The target was a cupin domain-containing protein from Salinimicrobium, with the sequence: MLVKEIISELPTATKILVRKFEQEAGSHVLAIGLNKDVILKEHKSDIPARILVIKGAVTYIAGEKRTRLELFDEHIIPVGEYHAVQPHEDSIFLVIKK

The starting nanobody, numbered sequentially along its chain rather than by an antibody scheme, had the sequence: EVQLVESGGRLVRTGGSLRLSCAASGDIDSIDIMGWFRQAPGKEREVVAEIYILILGTWHADFVKGRFTISRDNAKNTVYLQMNSLKPEDTAVYYCAADDNRSRGPGYDHWGQGTQVTVSS

This is the structural model for those sequences.
């Protein structure tokens, strides 16, 4: 149970938690867990992606833009956009890459 | 038990291009980030670029954006640094490094021996 594994590890995690759903040709679905004290530091995607929050709340940071994402909020991640994700509490979100 | 071997460093002219390779071997299943660092004489080592294997993402330092590109061969345990528009200030020993997801500390756990890049005027 990929998300349940993240939930069990989340309170003590000091690094990002990542689980990849079963592979489908040409697409990827990741579950990412962030303990409240762990940031997903700045990076970019070379393929289109979408973030969907399934637990907690995070802020999507791209340059000077700050977009708060609450439970079940979505955000499009444009190709090449550098961004970080800062949690406000223990959080889990999906990243859907096509 | 993780070995990182850099290759490809050499002398190039200003404006030239160079591709560095880092072959990873050994117990690498827990490696989640690989990166390129550089150290010029008399300077502290600095991060150049990172590739996040698990989240399928990349990062480049501002001083190399638009000029250098980190990439990974899909069949592989090899990470590359494509360096374009090289400047004399890019002269340094370039190191490959890997962060093991099982380690508890910040920073990179495994390091290569380095490869020298020299950019002439």
């Amino acid at each position: 149970m990929l998300v349940k594994e993240i939930i069990s590890e989340l309170p003590t995690a000091t690094k990002i938690l990542v689980r990849k759903f079963e592979q489908e040709a040409g697409s990827h679905v990741l579950a990412i867990g962030l303990n409240k004290d762990v940031i997903l530091k700045e990076h970019k995607s070379d393929i289109p992606a979408r973030i969907l929050v399934i637990k907690g709340a995070v802020t999507y940071i791209a340059g000077e833009k700050r977009t708060r994402l609450e439970l079940f909020d979505e955000h499009i991640i444009p190709v090449g956009e550098y961004h970080a994700v800062q949690p406000h509490e223990d959080s889990i979100f999906l990243v859907i890459k096509k | 038990e993780v070995q990182l071997v850099e290759s490809g460093g050499r002398l190039v002219r200003t404006g030239g291009s160079l591709r560095l390779s880092c072959a990873a071997s050994g117990d690498i299943d827990s490696i989640d980030i690989m990166g390129w660092f550089r150290q010029a004489p008399g300077k502290e080592r600095e991060v150049v670029a990172e590739i996040y294997i698990l989240i399928l993402g990349t990062w480049h330092a501002d001083f190399v954006k638009g000029r250098f590109t980190i990439s990974r061969d899909n069949a592989k345990n090899t990470v590359y640094l494509q360096m374009n528009s090289l400047k004399p200030e890019d002269t340094a020993v370039y190191y490959c490094a890997a962060d093991d997801n099982r380690s508890r500390g910040p920073g990179y756990d495994h390091w290569g021996q380095g490869t020298q890049v020299t950019v002439s005027s």

All structures and outcomes described here were computed predictions, not laboratory measurements.

Round 1 introduced E50P into CDR2 of the binder, replacing a glutamate that formed a salt bridge with target K41. The variant was a far poorer predicted binder, and the starting design remained the current lead. The nanobody could no longer be placed reliably on the target. Proline removes the negative charge and also constrains the backbone, so the loss of the ion pair, a local distortion or both may have been responsible.

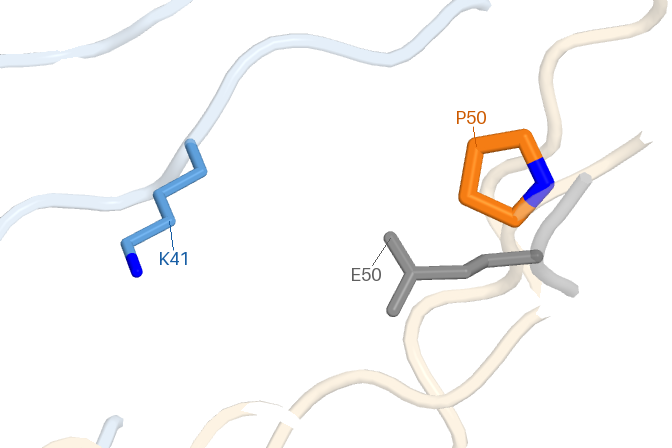
The E50P substitution beside target K41, with the old side chain in gray, the new one in orange and the target residue in blue. Only one of the repeated predictions is pictured each time, with dashes for its possible hydrogen bonds; some don't hold up in repeat predictions, and the text doesn't count them.

In round 2, I55L altered a CDR2 residue that rested against target V18, L30 and H43 and hydrogen-bonded through its backbone to K97. It outperformed the starting design in silico and became the current lead. The leucine kept the backbone bond and the contacts with L30 and H43, while exchanging V18 for target L40 and V95. Moving the branch point one carbon outward probably suited the shape of this largely hydrophobic patch.

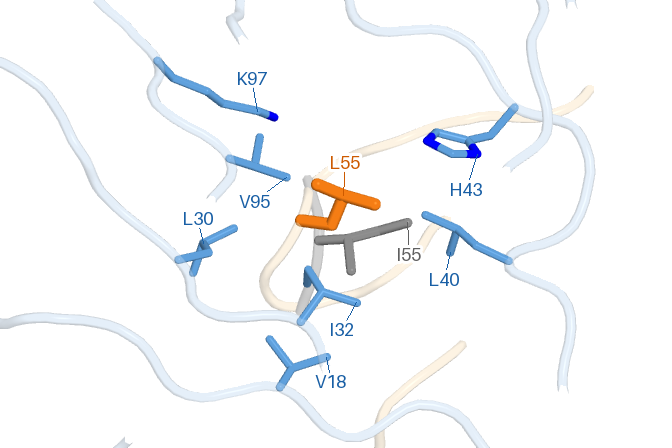
The I55L substitution among target V18, L30, I32, L40, H43, V95 and K97.

Round 3 made the substitution D32L in CDR1, where the aspartate only grazed target K15 and I16. The change was predicted to be helpful and was carried forward. The leucine lay against K15, whose long aliphatic stem offers a nonpolar surface despite its charged tip. Covering such a surface was apparently worth more than keeping a nearby carboxylate that formed no salt bridge.

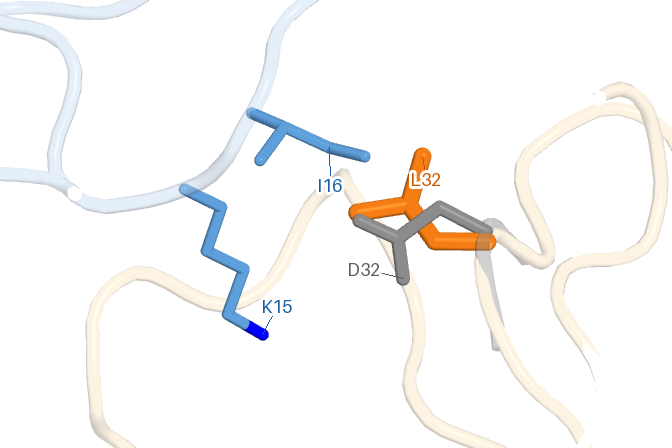
The D32L substitution next to target K15 and I16.

In round 4, D99N replaced the CDR3 aspartate that formed a salt bridge with target K15. It was predicted to destabilize the complex severely and was discarded. No dependable binding geometry emerged for the variant. Because asparagine is close to aspartate in size and shape, the result pointed to the negative charge as the important property at this position.

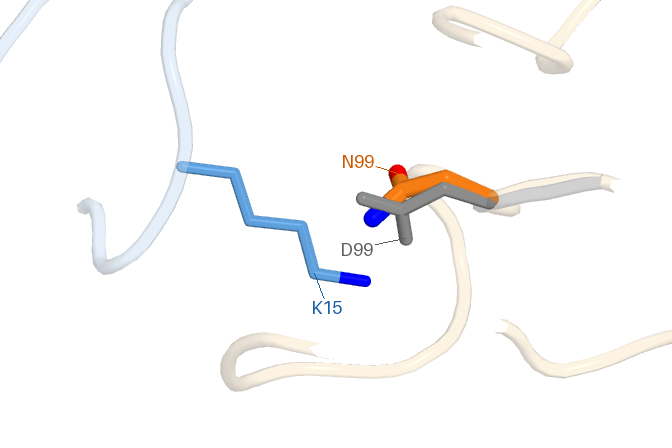
The D99N variant laid onto the earlier design's pose, with target K15.

Round 5 shortened a CDR2 side chain through L54V, at a site in contact with target V18. The substitution was predicted to be harmless but brought no gain, so leucine stayed. Valine still reached V18, suggesting that either aliphatic residue could supply this hydrophobic contact.

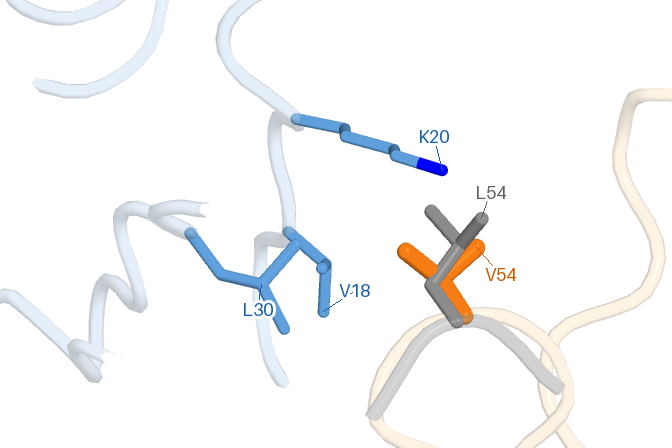
The L54V substitution with target V18, K20 and L30.

Round 6 examined R104L in CDR3, where the arginine's backbone hydrogen-bonded to target T14. The variant underperformed the current lead in silico and was set aside. Leucine preserved the same bond, so the contacts did not explain the decline. A long, polar side chain may simply have suited this loop environment better.

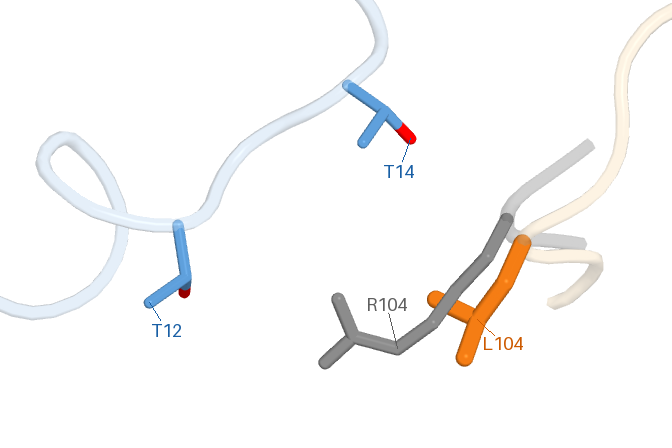
The R104L substitution near target T12 and T14.

In round 7, T58R replaced a CDR2 threonine that held target K44 through both backbone-to-backbone and side-chain hydrogen bonding. The result was a much poorer predicted binder, and threonine was retained. Arginine kept the backbone pairing and formed a salt bridge with target D46, but gave up the side-chain bond to K44. In this background the new ion pair apparently did not offset the cost of a long, flexible residue, although the contacts alone did not account for so large a drop.

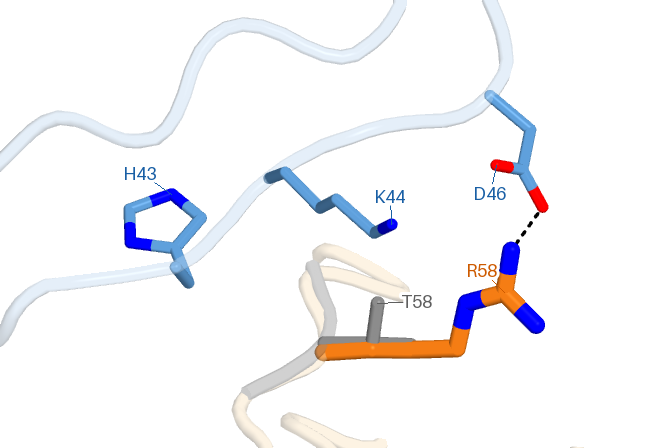
The T58R substitution alongside target H43, K44 and D46.

Round 8 combined D100T and G105R in CDR3, at two positions whose backbones hydrogen-bonded to target K15. Together they were predicted to stabilize the complex, and the double variant became the current lead. Both backbone bonds persisted. Elsewhere, binder R104 gained a hydrogen bond to the backbone of target T12, while binder S103 lost its side-chain bond to K15. The benefit may have come from a small rearrangement of the loop or from its altered charge, and it could not be assigned to either substitution alone.

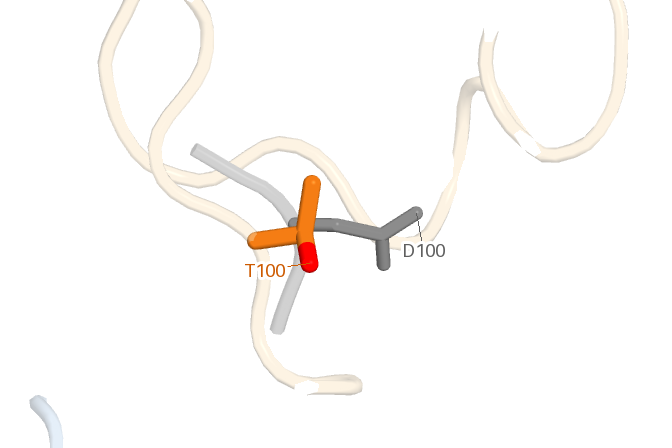
The D100T substitution, with no target residue close enough to be drawn.

Round 9 tested T58N, again replacing the threonine bonded to target K44 by its backbone and side chain. The variant was level with the current lead in silico and was not adopted. Asparagine maintained both kinds of bond, lay against K44 and added a hydrogen bond to target D46, while binder L55 lost contact with target L30. A compact polar residue thus seemed an adequate replacement, though its extra contacts brought no net advantage.

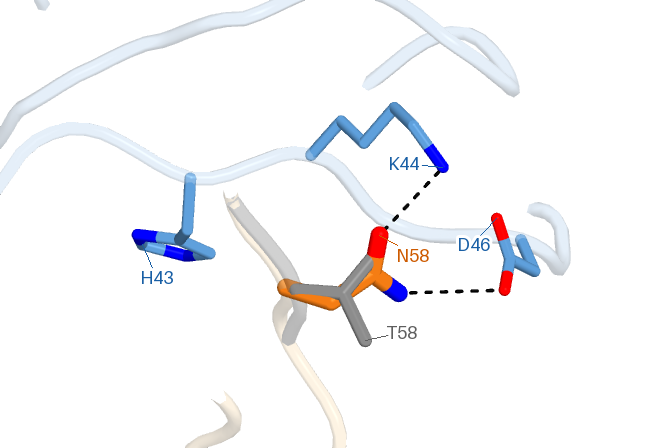
The T58N substitution alongside target H43, K44 and D46.

In round 10, R105Y exchanged the newly installed CDR3 arginine, which engaged target K15 through its backbone. The predicted effect was neutral, and arginine remained. Tyrosine made the same backbone bond, which suggested that a positive charge was not required here and that the main chain provided the relevant contact.

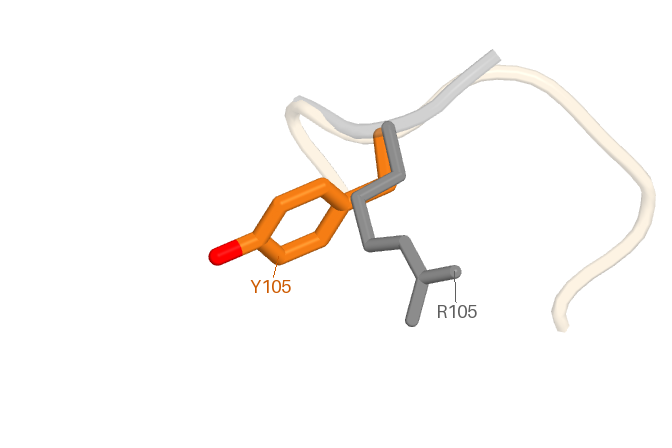
The R105Y substitution, with no target residue near enough to be shown.

Round 11 paired Y52F with T58R in CDR2. The tyrosine had nestled against target I16, L40 and H43 and hydrogen-bonded to the backbone of K41, while the threonine had bonded to K44. The pair was predicted to be harmless, and the current lead was unchanged. Phenylalanine lost the hydrogen bond but contacted I16, L40, K41 and H43. Arginine again kept the backbone pairing with K44 and bridged to target D46, and binder D99 gained packing against target K15.

The hydroxyl at position 52 therefore appeared dispensable, at least in this combination. The heavy penalty seen for T58R in round 7 evidently depended on context, but whether Y52F or the intervening CDR3 substitutions relieved it could not be determined.

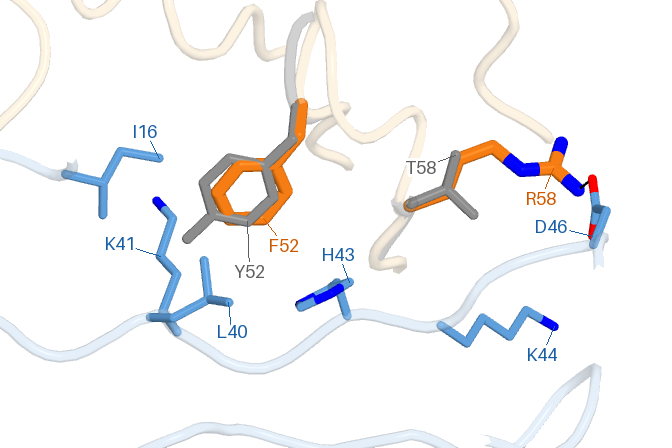
The Y52F and T58R substitutions with target I16, L40, K41, H43, K44 and D46.

In round 12, Y52D put a carboxylate in place of the tyrosine that met target I16, L40, H43 and the K41 backbone. It underperformed the current lead in silico by a wide margin and was rejected. Aspartate made only glancing contact with H43, and the nanobody shifted on the target. Binder W59 lost its packing against target E42, and framework residue H60 lost its backbone bond to target Y82. Removing the ring and placing a charge beside nonpolar residues probably disturbed the seating of this whole segment.

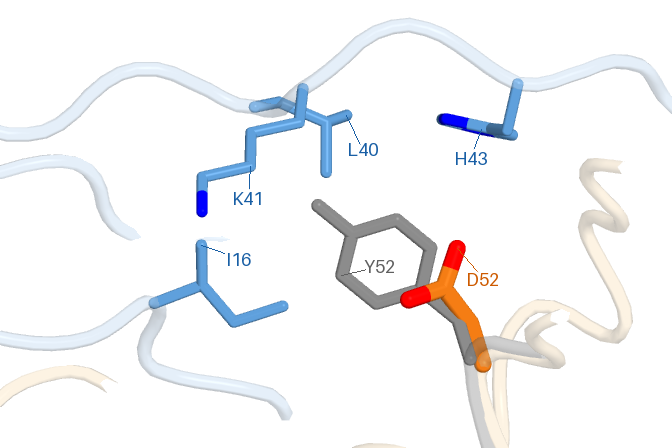
The Y52D substitution facing target I16, L40, K41 and H43.

Round 13 joined Y52T, at the same CDR2 tyrosine, with R104T in CDR3, where the arginine bonded to the backbone of target T12 and, through its own backbone, to T14. The combination was predicted to be harmful and was not kept. T52 had no persistent contact with the target, T104 retained only the bond to T14, and binder L55 no longer touched target L30. Loss of the aromatic packing was a plausible cause, but this round alone could not separate the two substitutions.

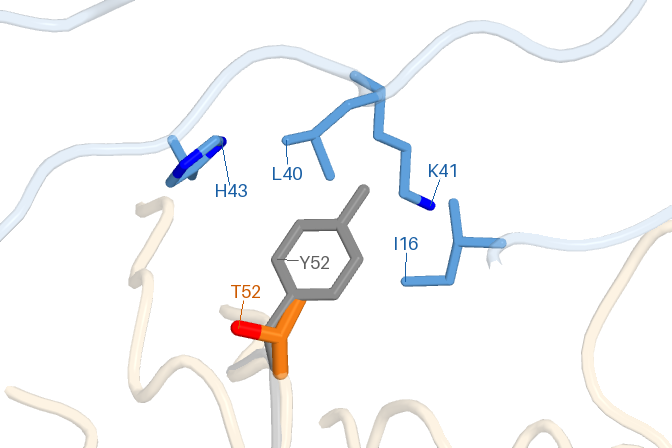
The Y52T substitution of the double variant, with target I16, L40, K41 and H43.

Round 14 applied Y52T by itself, removing the ring that lay against target I16, L40 and H43. This too was a poorer predicted binder than the current lead, so tyrosine stayed. Threonine again found no stable partner, and binder L55 lost contact with target L30 and I32. Y52T was thus sufficient to cause a decline, leaving the effect of R104T uncertain. The ring probably both covered the target surface and helped to position L55, while a small neutral residue was less disruptive than the charged aspartate.

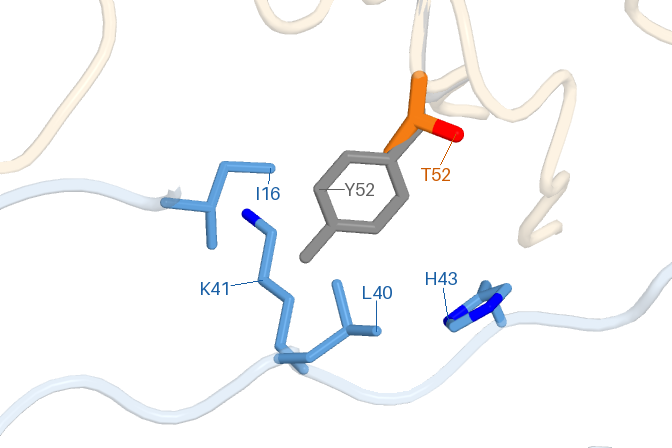
The single Y52T substitution, with target I16, L40, K41 and H43.

In round 15, P106Q replaced a CDR3 proline that only brushed target K15. Predicted binding was essentially unchanged, and the substitution was not carried forward. Glutamine formed a hydrogen bond to the backbone of target T14. Any benefit may have been cancelled by competition from water or by the loss of proline's rigidity.

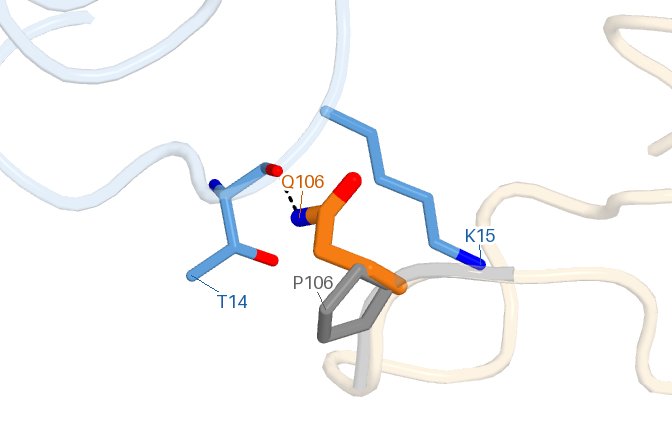
The P106Q substitution near target T14 and K15.

Round 16 added a methyl group through S103T, at a CDR3 position whose backbone bonded to target K15. The variant was a comparable predicted binder and did not displace the current lead. Threonine kept that bond and added one from its side chain, while K15 also gained packing from binder D99 and a salt bridge with binder D109. The lysine was perhaps already so well supplied with partners that further ones added little.

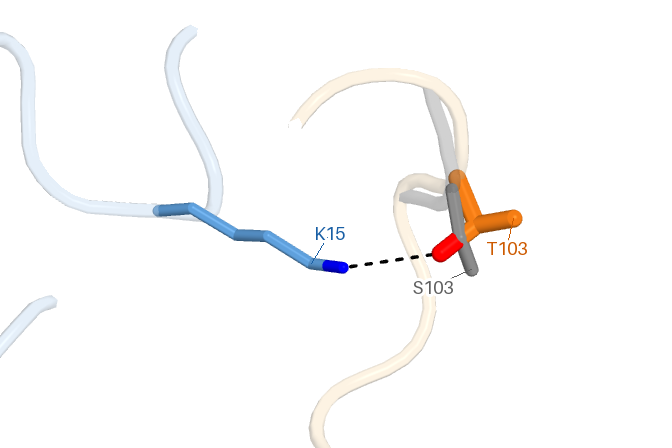
The S103T substitution beside target K15.

Round 17 combined L56D in CDR2 with D99E in CDR3. The leucine had been in marginal contact with target K44 and K97, and the aspartate had formed the salt bridge with K15. The pair was predicted to be neither helpful nor harmful and was not adopted. D56 remained peripheral, whereas E99 preserved the salt bridge and lay along K15. Binder Y52 gained packing against target K41, and binder L55 gained target V18 while losing H43 and V95. Set against D99N, this suggested that charge mattered more than length at position 99, although compensation between the two substitutions could not be excluded.

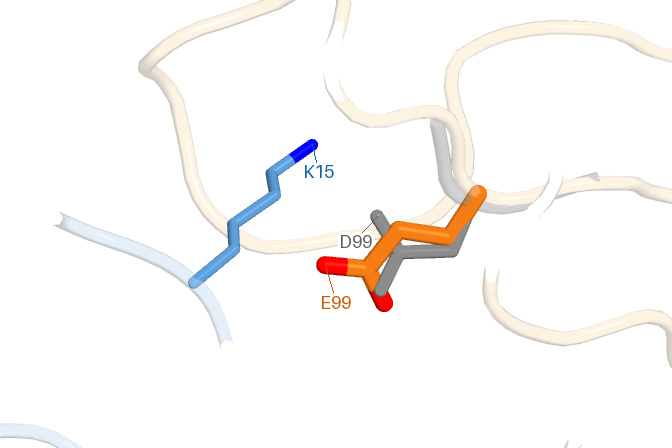
The D99E substitution beside target K15.

In round 18, L56A truncated the CDR2 leucine that skirted target K44 and K97. The change was predicted to be harmless, and the current lead stood. Alanine touched those lysines just as lightly, consistent with a position at the edge of the interface whose side chain contributed little.

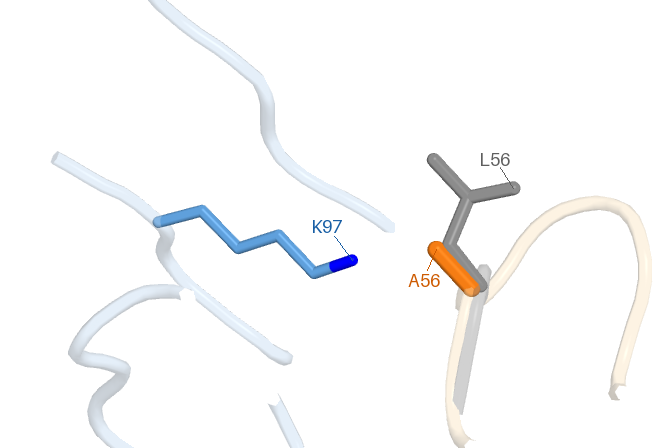
The L56A substitution near target K97.

The best design overall was the one established in round 8, carrying D32L, I55L, D100T and G105R. It was a far better predicted binder than the starting nanobody, and its interface was modelled with confidence. Its sequence was: EVQLVESGGRLVRTGGSLRLSCAASGDIDSILIMGWFRQAPGKEREVVAEIYILLLGTWHADFVKGRFTISRDNAKNTVYLQMNSLKPEDTAVYYCAADTNRSRRPGYDHWGQGTQVTVSS

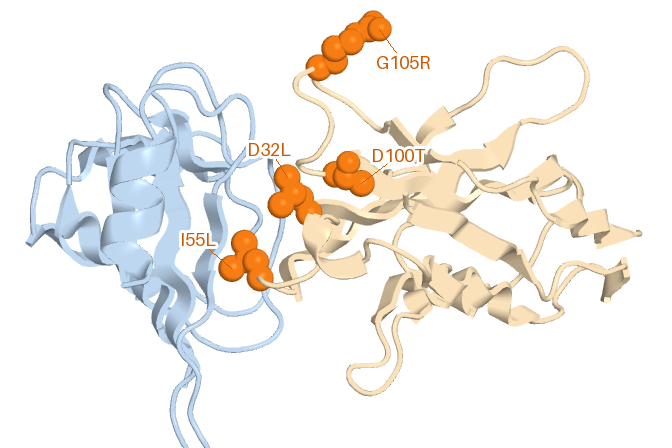
The whole final complex, with the target in pale blue, the binder in pale orange and the side chains that differ from the start as orange spheres.

Taken together, the predictions favored a binder that combined hydrophobic packing with acidic partners for two target lysines. Target K15 called for a carboxylate at binder position 99, supported by hydrogen bonds from the CDR3 backbone and a nonpolar leucine at position 32, while target K41 was paired with binder E50. An aromatic ring at position 52 covered target I16, L40 and H43, and leucine was preferred to isoleucine at position 55, where it met target L30, I32, L40, H43 and V95. A compact polar residue, threonine or asparagine, was the safer choice at position 58 opposite target K44. Binder W59, H60 and K65 completed the interface around target Y82, although they were never varied.

The predictions argued against neutralizing position 99, placing proline at 50, putting a small or acidic residue at 52, or exchanging R104 for leucine, and arginine at 58 carried a risk that depended on its background. Binder positions 54, 56, 103, 105 and 106 tolerated the alternatives tried, but additional hydrogen bonds at 103 and 106 did not by themselves improve predicted binding.